# Designing a minibinder for a Cordyceps HD domain protein

The target is an HD domain-containing protein from Cordyceps, possibly just one domain of it.

Target sequence: MNASFLADFADDELVSLAALHSYDFMSKLDASHDWEHIVRVASLAARIYRRSIESGELTHETCSLRKIMLAALLHDVADRKYIQPDQDPKTVLFELLTSLGADHSLATDVGVICHGVSYTGEIRDPDAVAALALTHRELAVVQDADRLDAIGAVGIGRLFTYGGAKTTRPLQGSLKHFDEKLLHLVPLMKTGAGSEMGRERTERLRLFKQWWDEECSITNGV

The site is a largely helical surface near the N-terminus. It combines small and nonpolar target residues (A3, L6, A7, A10, L17, L20) with an acidic stretch (D11 to E13) and the aromatic Y23 and W35. The 64-residue binder meets it mainly through two helices.

Starting binder: MSKEPRRKVRKMRRFFRLYKRLKEKVESGEATEKERALFDALDMNFQDIVFAIMEDNSDDDDDD

Folding the sequences together gives this model.
Amino acid sequence: MNASFLADFADDELVSLAALHSYDFMSKLDASHDWEHIVRVASLAARIYRRSIESGELTHETCSLRKIMLAALLHDVADRKYIQPDQDPKTVLFELLTSLGADHSLATDVGVICHGVSYTGEIRDPDAVAALALTHRELAVVQDADRLDAIGAVGIGRLFTYGGAKTTRPLQGSLKHFDEKLLHLVPLMKTGAGSEMGRERTERLRLFKQWWDEECSITNGV
Amino acid sequence: MSKEPRRKVRKMRRFFRLYKRLKEKVESGEATEKERALFDALDMNFQDIVFAIMEDNSDDDDDD
């Protein structure tokens, strides 16, 4: 997956500045949450958007590709774990976006979209996230894209990179995440395209788990 | 806004415009053999080129 989608925004200084900011920020982080993750999410979001327009599920009037790109590029920058306890993530994003030249309406909308991406946030308050997705259709696209990157072949790589960088648990401990979260993401997809891609990637997770269990089996002479 | 981010954005814009122009020629069937070869090289190395621009902290002035 490459960043060639950025070429469609060649003349959009705000998108280019957001990409540069995201690059500088994410390059300090480990490979489970790096610039390449951002590129994959933005690229997936662009693909979901295109397919959703083609199918009629979304329209240009109800869903802005520009907001999708800004949210995809910036969705991890103000994550709770990277900011001070007394800072509000939406305020941090608002100030960042306005400093890059965004008007107040755009900065507010992108901040709301980024806030709604969180899986943990959705599990805690599913009605609030559902309401946000109705008023900000871009959230459905960005959220699906972000969750797709957590599953499938690349998602497996990210899972073990995170386990090695952030925990002391053995490799087998990281597989618990399959059952606790990753195998349950498809029912939460909010676009038809996201659901379709998610089913394929989930089957890759199931197959990988099957291979893993077979290789770790020491029981019986079968 | 500082001078460093604007310089990198200008370099990215020049590259993105070239890439887009070549892509359109290739997709329309209007690209020469040389233009197709250049597009293929830029497409294959797209992320490396963007990375090089974003990592470039030189004081070069390319704003013309």
């Amino acid at each position: 997956m490459n960043a060639s989608f950025l070429a469609d925004f060649a003349d959009d200084e705000l998108v280019s500045l957001a990409a540069l900011h995201s690059y500088d920020f994410m390059s300090k982080l480990d490979a489970s949450h790096d610039w390449e993750h951002i590129v994959r999410v933005a690229s997936l979001a662009a693909r979901i958007y295109r397919r959703s327009i083609e199918s009629g599920e979304l329209t240009h009037e109800t869903c802005s590709l520009r907001k999708i790109m800004l949210a995809a590029l910036l969705h991890d920058v103000a994550d709770r774990k990277y900011i001070q306890p007394d800072q509000d993530p939406k305020t941090v994003l608002f100030e960042l976006l306005t400093s890059l030249g965004a008007d107040h309406s755009l900065a507010t909308d992108v901040g709301v979209i980024c806030h709604g991406v969180s899986y943990t946030g959705e599990i805690r308050d599913p009605d609030a996230v559902a309401a946000l997705a109705l008023t900000h259709r871009e959230l459905a696209v960005v959220q699906d894209a972000d969750r797709l990157d957590a599953i499938g072949a690349v998602g497996i790589g990210r899972l073990f990179t995170y386990g090695g960088a952030k925990t002391t648990r053995p490799l087998q401990g990281s597989l618990k995440h399959f059952d606790e979260k990753l195998l349950h993401l498809v029912p939460l997809m909010k676009t038809g395209a996201g659901s379709e891609m998610g089913r394929e990637r989930t089957e890759r997770l199931r197959l990988f788990k099957q291979w893993w269990d077979e290789e770790c089996s020491i029981t019986n002479g079968v | 806004m500082s001078k460093e981010p604007r310089r990198k954005v200008r370099k990215m814009r020049r590259f993105f415009r070239l890439y887009k122009r070549l892509k359109e020629k290739v997709e329309s069937g209007e690209a020469t053999e040389k233009e197709r070869a250049l597009f293929d090289a830029l497409d294959m190395n797209f992320q490396d080129i963007v990375f090089a621009i974003m990592e470039d902290n030189s004081d070069d002035d390319d704003d013309d």

All structures and outcomes here come from computation, so they are plausible predictions that no experiment has checked. Each step is compared with the parent sequence, the best design up to that point.

## Step 1: R13M/Q47F

Q: What follows from R13M in binder helix 1 together with Q47F in helix 2?

A: Predicted affinity is higher, and this becomes the parent sequence. R13 only grazes the target, whereas M13 lies against target D11, E13 and S16. F47 keeps the glutamine's contact with target M1 and adds W35 and V39, a nonpolar patch suited to an aromatic ring. Either mutation or both could be responsible.

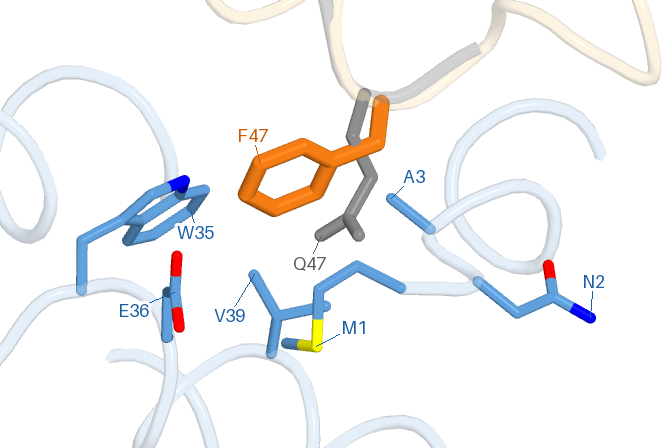
Q47F near target M1, W35 and V39, with the old side chain gray, the new one orange and target residues blue. Only one of the repeated predictions is pictured each time, with dashes for its possible hydrogen bonds; a bond that most other predictions lack is treated as absent in the text.

## Step 2: M12Y

Q: How does M12Y, in helix 1, affect the design?

A: The predicted effect is strongly negative. Binder M12 rests on target S16, but with tyrosine no reliable binding pose emerges. A rigid ring probably cannot fit where the flexible methionine does.

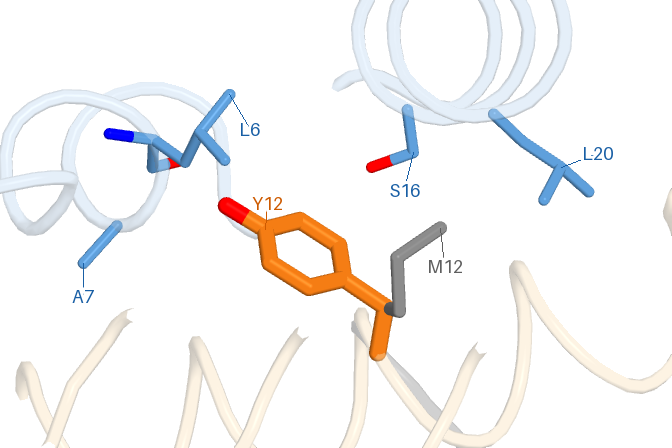
M12Y laid onto the earlier pose, near target L6, A7, S16 and L20.

## Step 3: F46L/E55R

Q: How do the helix 2 mutations F46L/E55R compare with the parent sequence?

A: The variant ranks lower. Binder F46 covers target A3, S4 and A7, while leucine reaches only S4. R55 still touches target Y23 but lacks the glutamate's hydrogen bond. Binder F47 gains target E36, apparently too little to offset these losses.

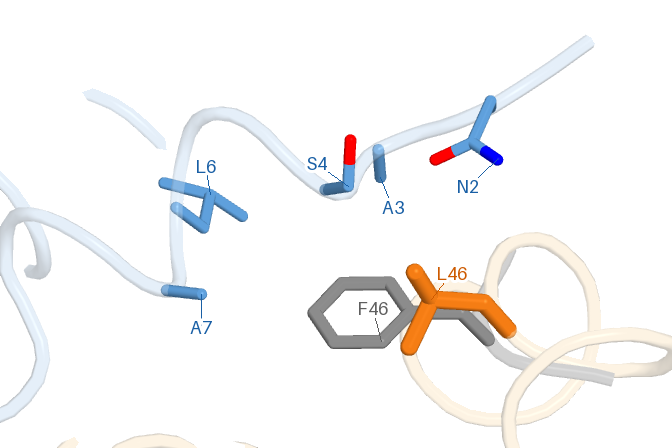
F46L beside target A3, S4, L6 and A7.

## Step 4: F16L/F46W

Q: What happens with F16L in helix 1 and F46W in helix 2?

A: This is expected to be a much weaker binder. Both phenylalanines touch target A7, and neither replacement does. Binder F47 also loses target W35. The pair of rings may fit around the small alanine in a way that leucine and tryptophan cannot.

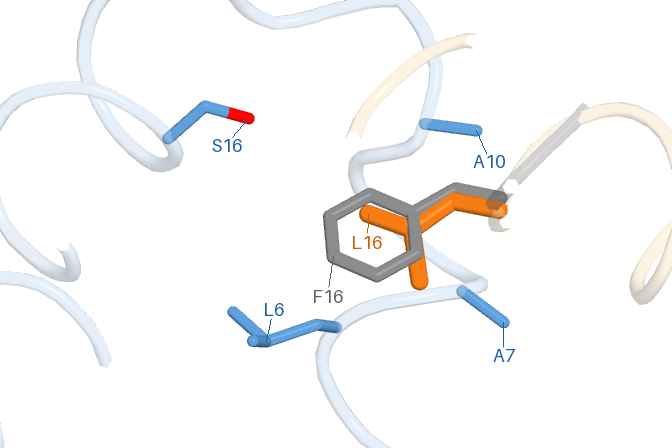
F16L beside target L6, A7 and A10.

## Step 5: F16L

Q: What does F16L do alone?

A: Predicted affinity is lower. Leucine holds target L6 and A10 but misses A7, while binder M12 loses target S16 and binder F46 loses A7. The ring at 16 thus seems to support its neighbours' packing. The drop is smaller than in step 4, suggesting that F46W adds a cost there.

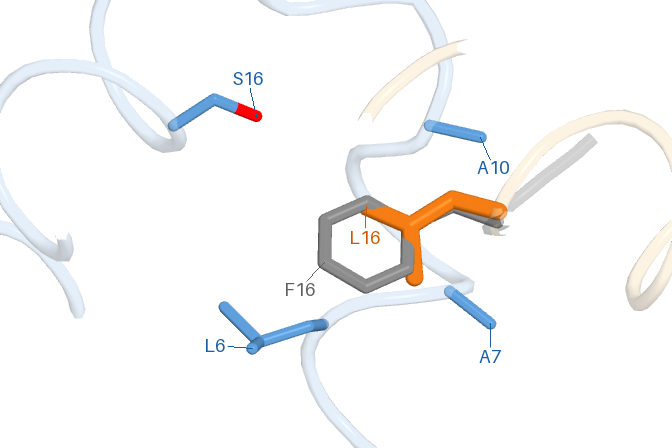
F16L with target L6, A7, A10 and S16.

## Step 6: R17P/F46I

Q: How does the binder respond to R17P in helix 1 with F46I in helix 2?

A: It ranks far lower, with no dependable pose. Proline cannot make the arginine's salt bridge to target D11 and tends to disrupt helices. Isoleucine also removes the ring over target A3, S4 and A7, so the two effects cannot be separated.

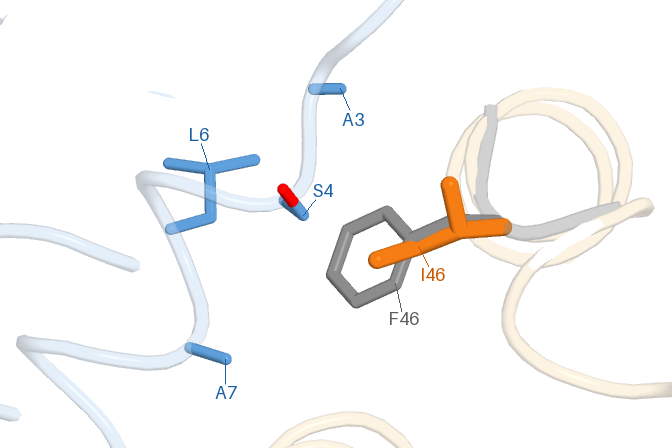
F46I laid onto the earlier pose, near target A3, S4 and A7.

## Step 7: V50R/E55D

Q: What is predicted for V50R/E55D in helix 2?

A: A large negative effect. V50 only brushes target L6, whereas R50 hydrogen-bonds to target Y23, and the shorter D55 loses that tyrosine. The binder shifts: its I49 meets target Y23 and W35 and its M13 gains A10, but F16 leaves A10 and F46 leaves A3 and S4. The new contacts seem a poor trade for the aromatic packing.

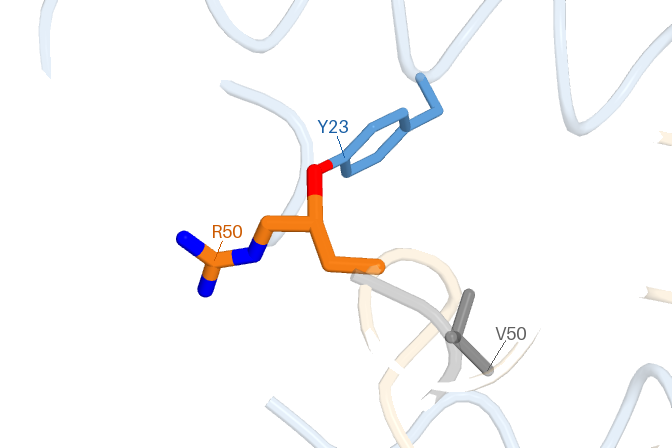
V50R and target Y23, with the old binder laid onto the new pose.

## Step 8: K20L/F46S

Q: Where does K20L in helix 1, combined with F46S in helix 2, rank?

A: About level with the parent sequence, which is retained. Binder L20 settles onto target A7, which the lysine hardly reaches. S46 covers less surface than phenylalanine but hydrogen-bonds to target N2 and the A3 backbone. Binder D43 and F47 also pick up N2, and M13 gains target A10. These gains may compensate for the missing ring.

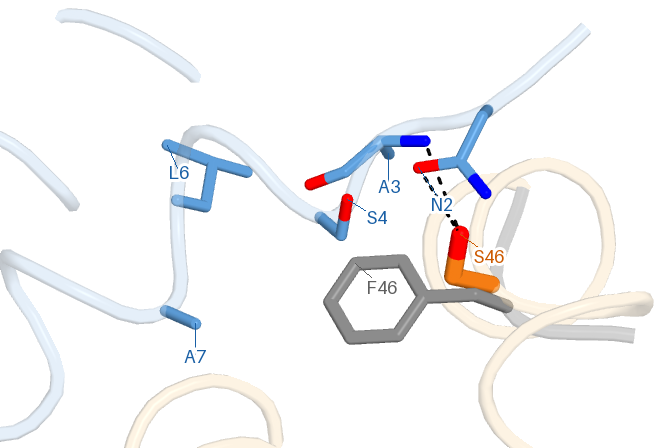
F46S beside target N2, A3 and S4.

## Step 9: K20D

Q: What about K20D, in helix 1?

A: Predicted affinity is much lower. Binder K20 only skims target A7, yet aspartate leaves no credible pose. Lost contacts do not explain this, though a negative charge may be repelled by nearby target D8 and D11.

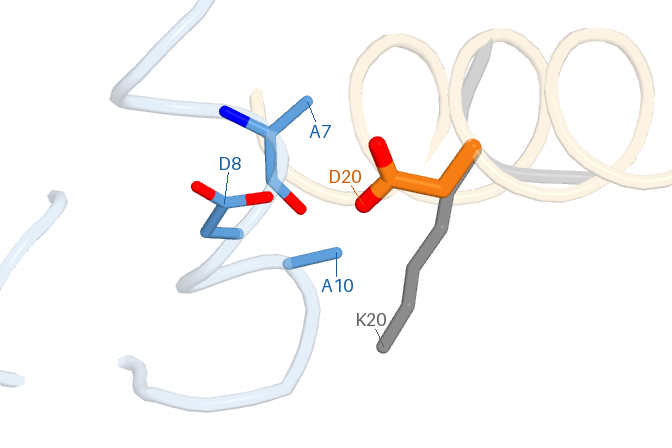
K20D laid onto the earlier pose, near target A7, D8 and A10.

## Step 10: V9M

Q: How does V9M, in helix 1, fare?

A: The variant is expected to be a far weaker binder. Binder V9 sits against target S16 and L17, and with methionine the complex cannot be placed reliably. The longer side chain may lack room.

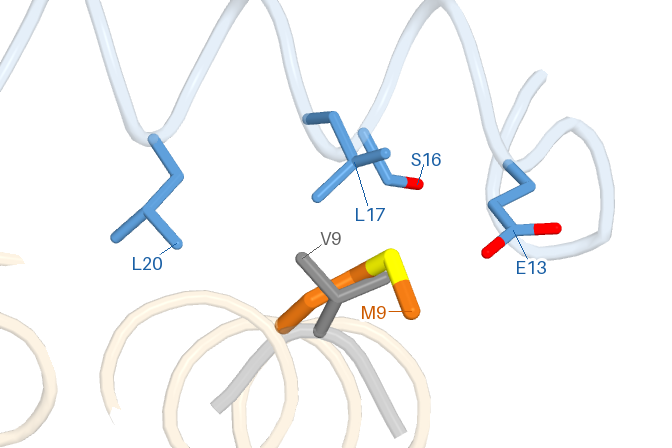
V9M near target E13, S16, L17 and L20.

## Step 11: K8L/F46V

Q: What is the effect of K8L in helix 1 plus F46V in helix 2?

A: The predicted effect is negative. Binder L8 touches target L20, as the lysine does, but V46 keeps only target A3. Binder M13 and F47 gain target A10 and E36, respectively. Reduced coverage at 46 is a plausible cause, though K8L may contribute.

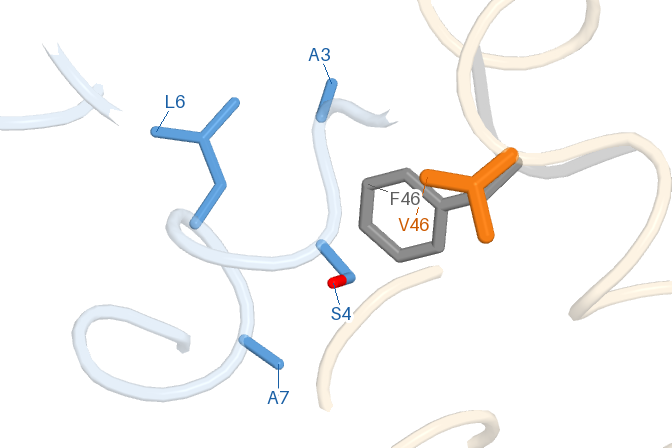
F46V beside target A3, S4 and A7.

## Step 12: V9I

Q: How does V9I, in helix 1, compare?

A: It ranks far lower. Isoleucine is just one carbon larger than valine, yet no trustworthy pose remains. Together with V9M, this suggests a tight fit against target S16 and L17.

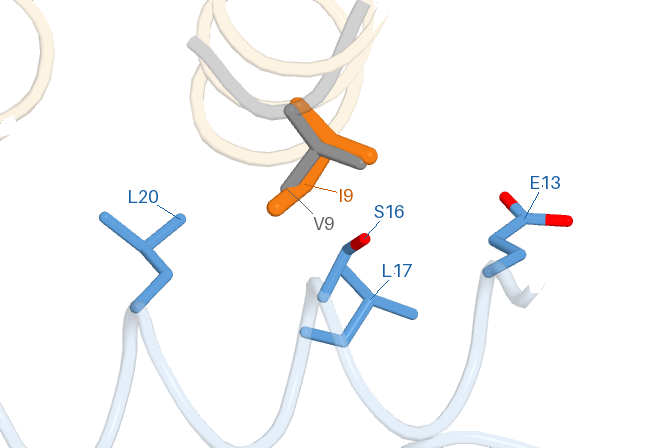
V9I near target S16 and L17.

## Step 13: E55S

Q: What does E55S do in helix 2?

A: Predicted affinity is essentially unchanged, and the parent sequence stays. Serine loses the hydrogen bond to target Y23 and hardly touches the ring. That bond therefore seems dispensable, and its loss alone is unlikely to explain steps 3 and 7.

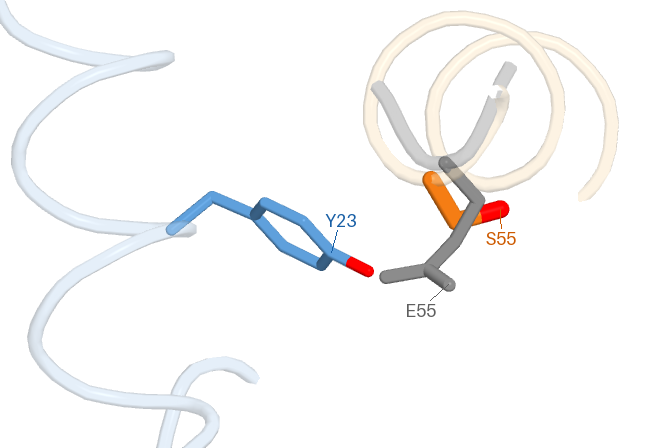
E55S beside target Y23.

## Step 14: F51V

Q: What comes of F51V, in helix 2?

A: The variant ranks higher and becomes the parent sequence. Valine contacts target Y23 just as phenylalanine does, and binder F47 gains target E36. The smaller side chain may let the helix settle better, but the contacts do not establish this, since lower-ranking variants also gain E36.

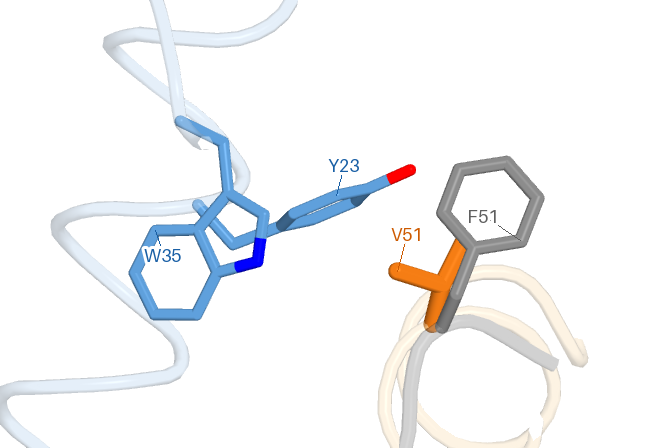
F51V near target Y23 and W35.

## Step 15: F16A/E55K

Q: How do F16A in helix 1 and E55K in helix 2 change the prediction?

A: Predicted affinity is much lower. Binder A16 keeps target A10 but gives up L6 and A7. K55 touches target Y23 without a hydrogen bond, and binder M13 gains A10. Steps 5 and 13 point to the missing ring as the likelier cause, although lysine is not tested alone.

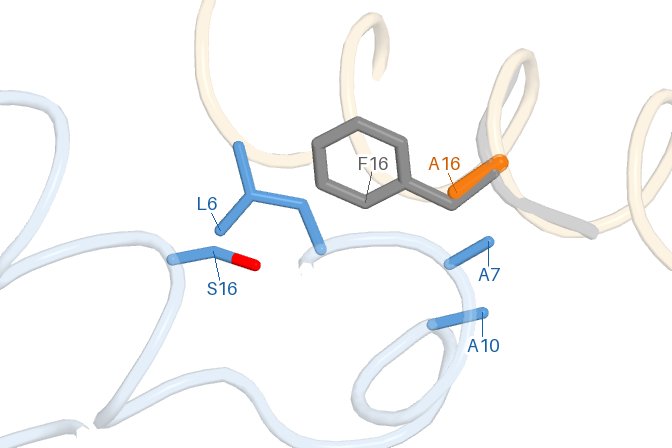
F16A beside target L6, A7 and A10.

## Step 16: V9Y

Q: What does V9Y do in helix 1?

A: Its predicted effect is strongly negative. Valine's packing against target S16 and L17 gives way to an uncertain pose. Like methionine and isoleucine, tyrosine is probably too large for the space.

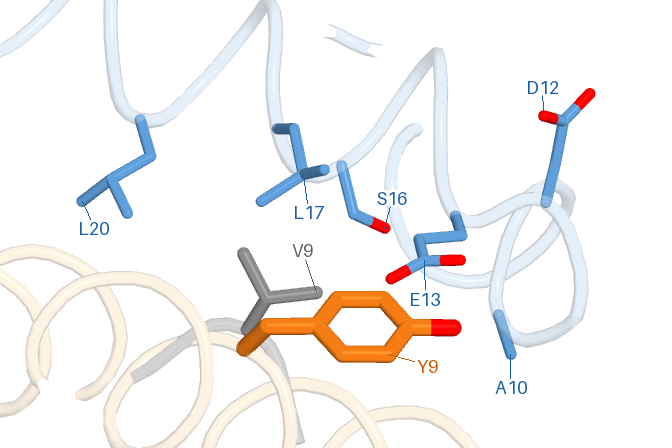
V9Y near target E13, S16, L17 and L20.

## Step 17: E4L/P5V

Q: What results from E4L/P5V at the start of helix 1?

A: This is expected to be a stronger binder, and it becomes the parent sequence. P5 only grazes target L20, whereas V5 makes a nonpolar contact with it. Neither residue at binder position 4 holds the target. Valine offers the more direct explanation, but an effect of L4 on the helix cannot be excluded.

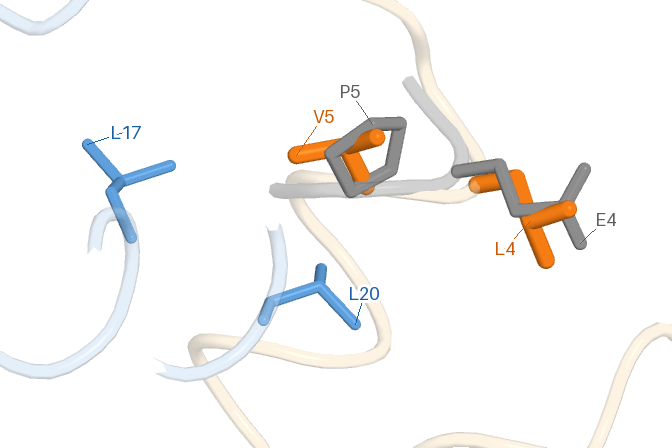
P5V and E4L near target L17 and L20.

## Step 18: A41Y/D59E

Q: How does the design rank with A41Y in helix 2 and D59E in a loop?

A: About the same, so neither mutation is kept. Neither position makes a lasting target contact before or after, which probably explains the neutral result.

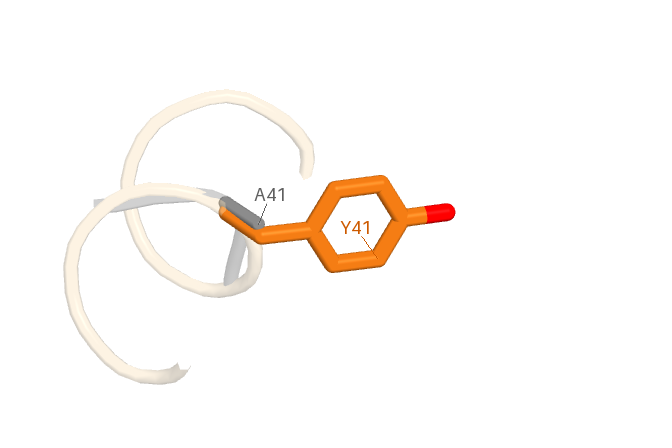
A41Y, with no target residue close enough to be drawn.

## The resulting design

The best design comes from step 17 and carries E4L/P5V/R13M/Q47F/F51V. It ranks far higher than the starting binder, and its interface is predicted with confidence.

Final binder: MSKLVRRKVRKMMRFFRLYKRLKEKVESGEATEKERALFDALDMNFFDIVVAIMEDNSDDDDDD

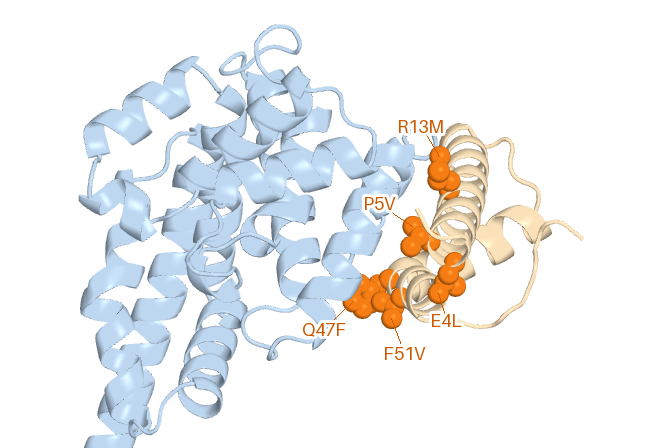
The final complex, with the target pale blue, the binder pale orange and side chains that differ from the start as orange spheres.

## What this target wants from a binder

The predictions favor closely fitted, mostly nonpolar side chains. In binder helix 1, they favor valine at 9 against target S16 and L17, methionine at 12 against S16, and phenylalanine at 16 over L6, A7 and A10. Binder V5 on target L20 and M13 along target D11, E13 and S16 each arrive in a favorable pair of mutations. Binder R17 supplies a salt bridge to target D11, though its value is not isolated.

In helix 2, they favor F47 against target M1, W35, E36 and V39, and valine over phenylalanine at 51 beside target Y23. Binder M54, never varied, bridges target L20, Y23 and W35. Position 46 suits phenylalanine, although serine is tolerated alongside K20L, and position 55 can do without its hydrogen bond.

The predictions argue against enlarging binder position 9, shrinking 16, or placing tyrosine at 12 or aspartate at 20. Proline at 17, arginine at 50 and other nonpolar residues at 46 also warrant caution, though each appears only in combination.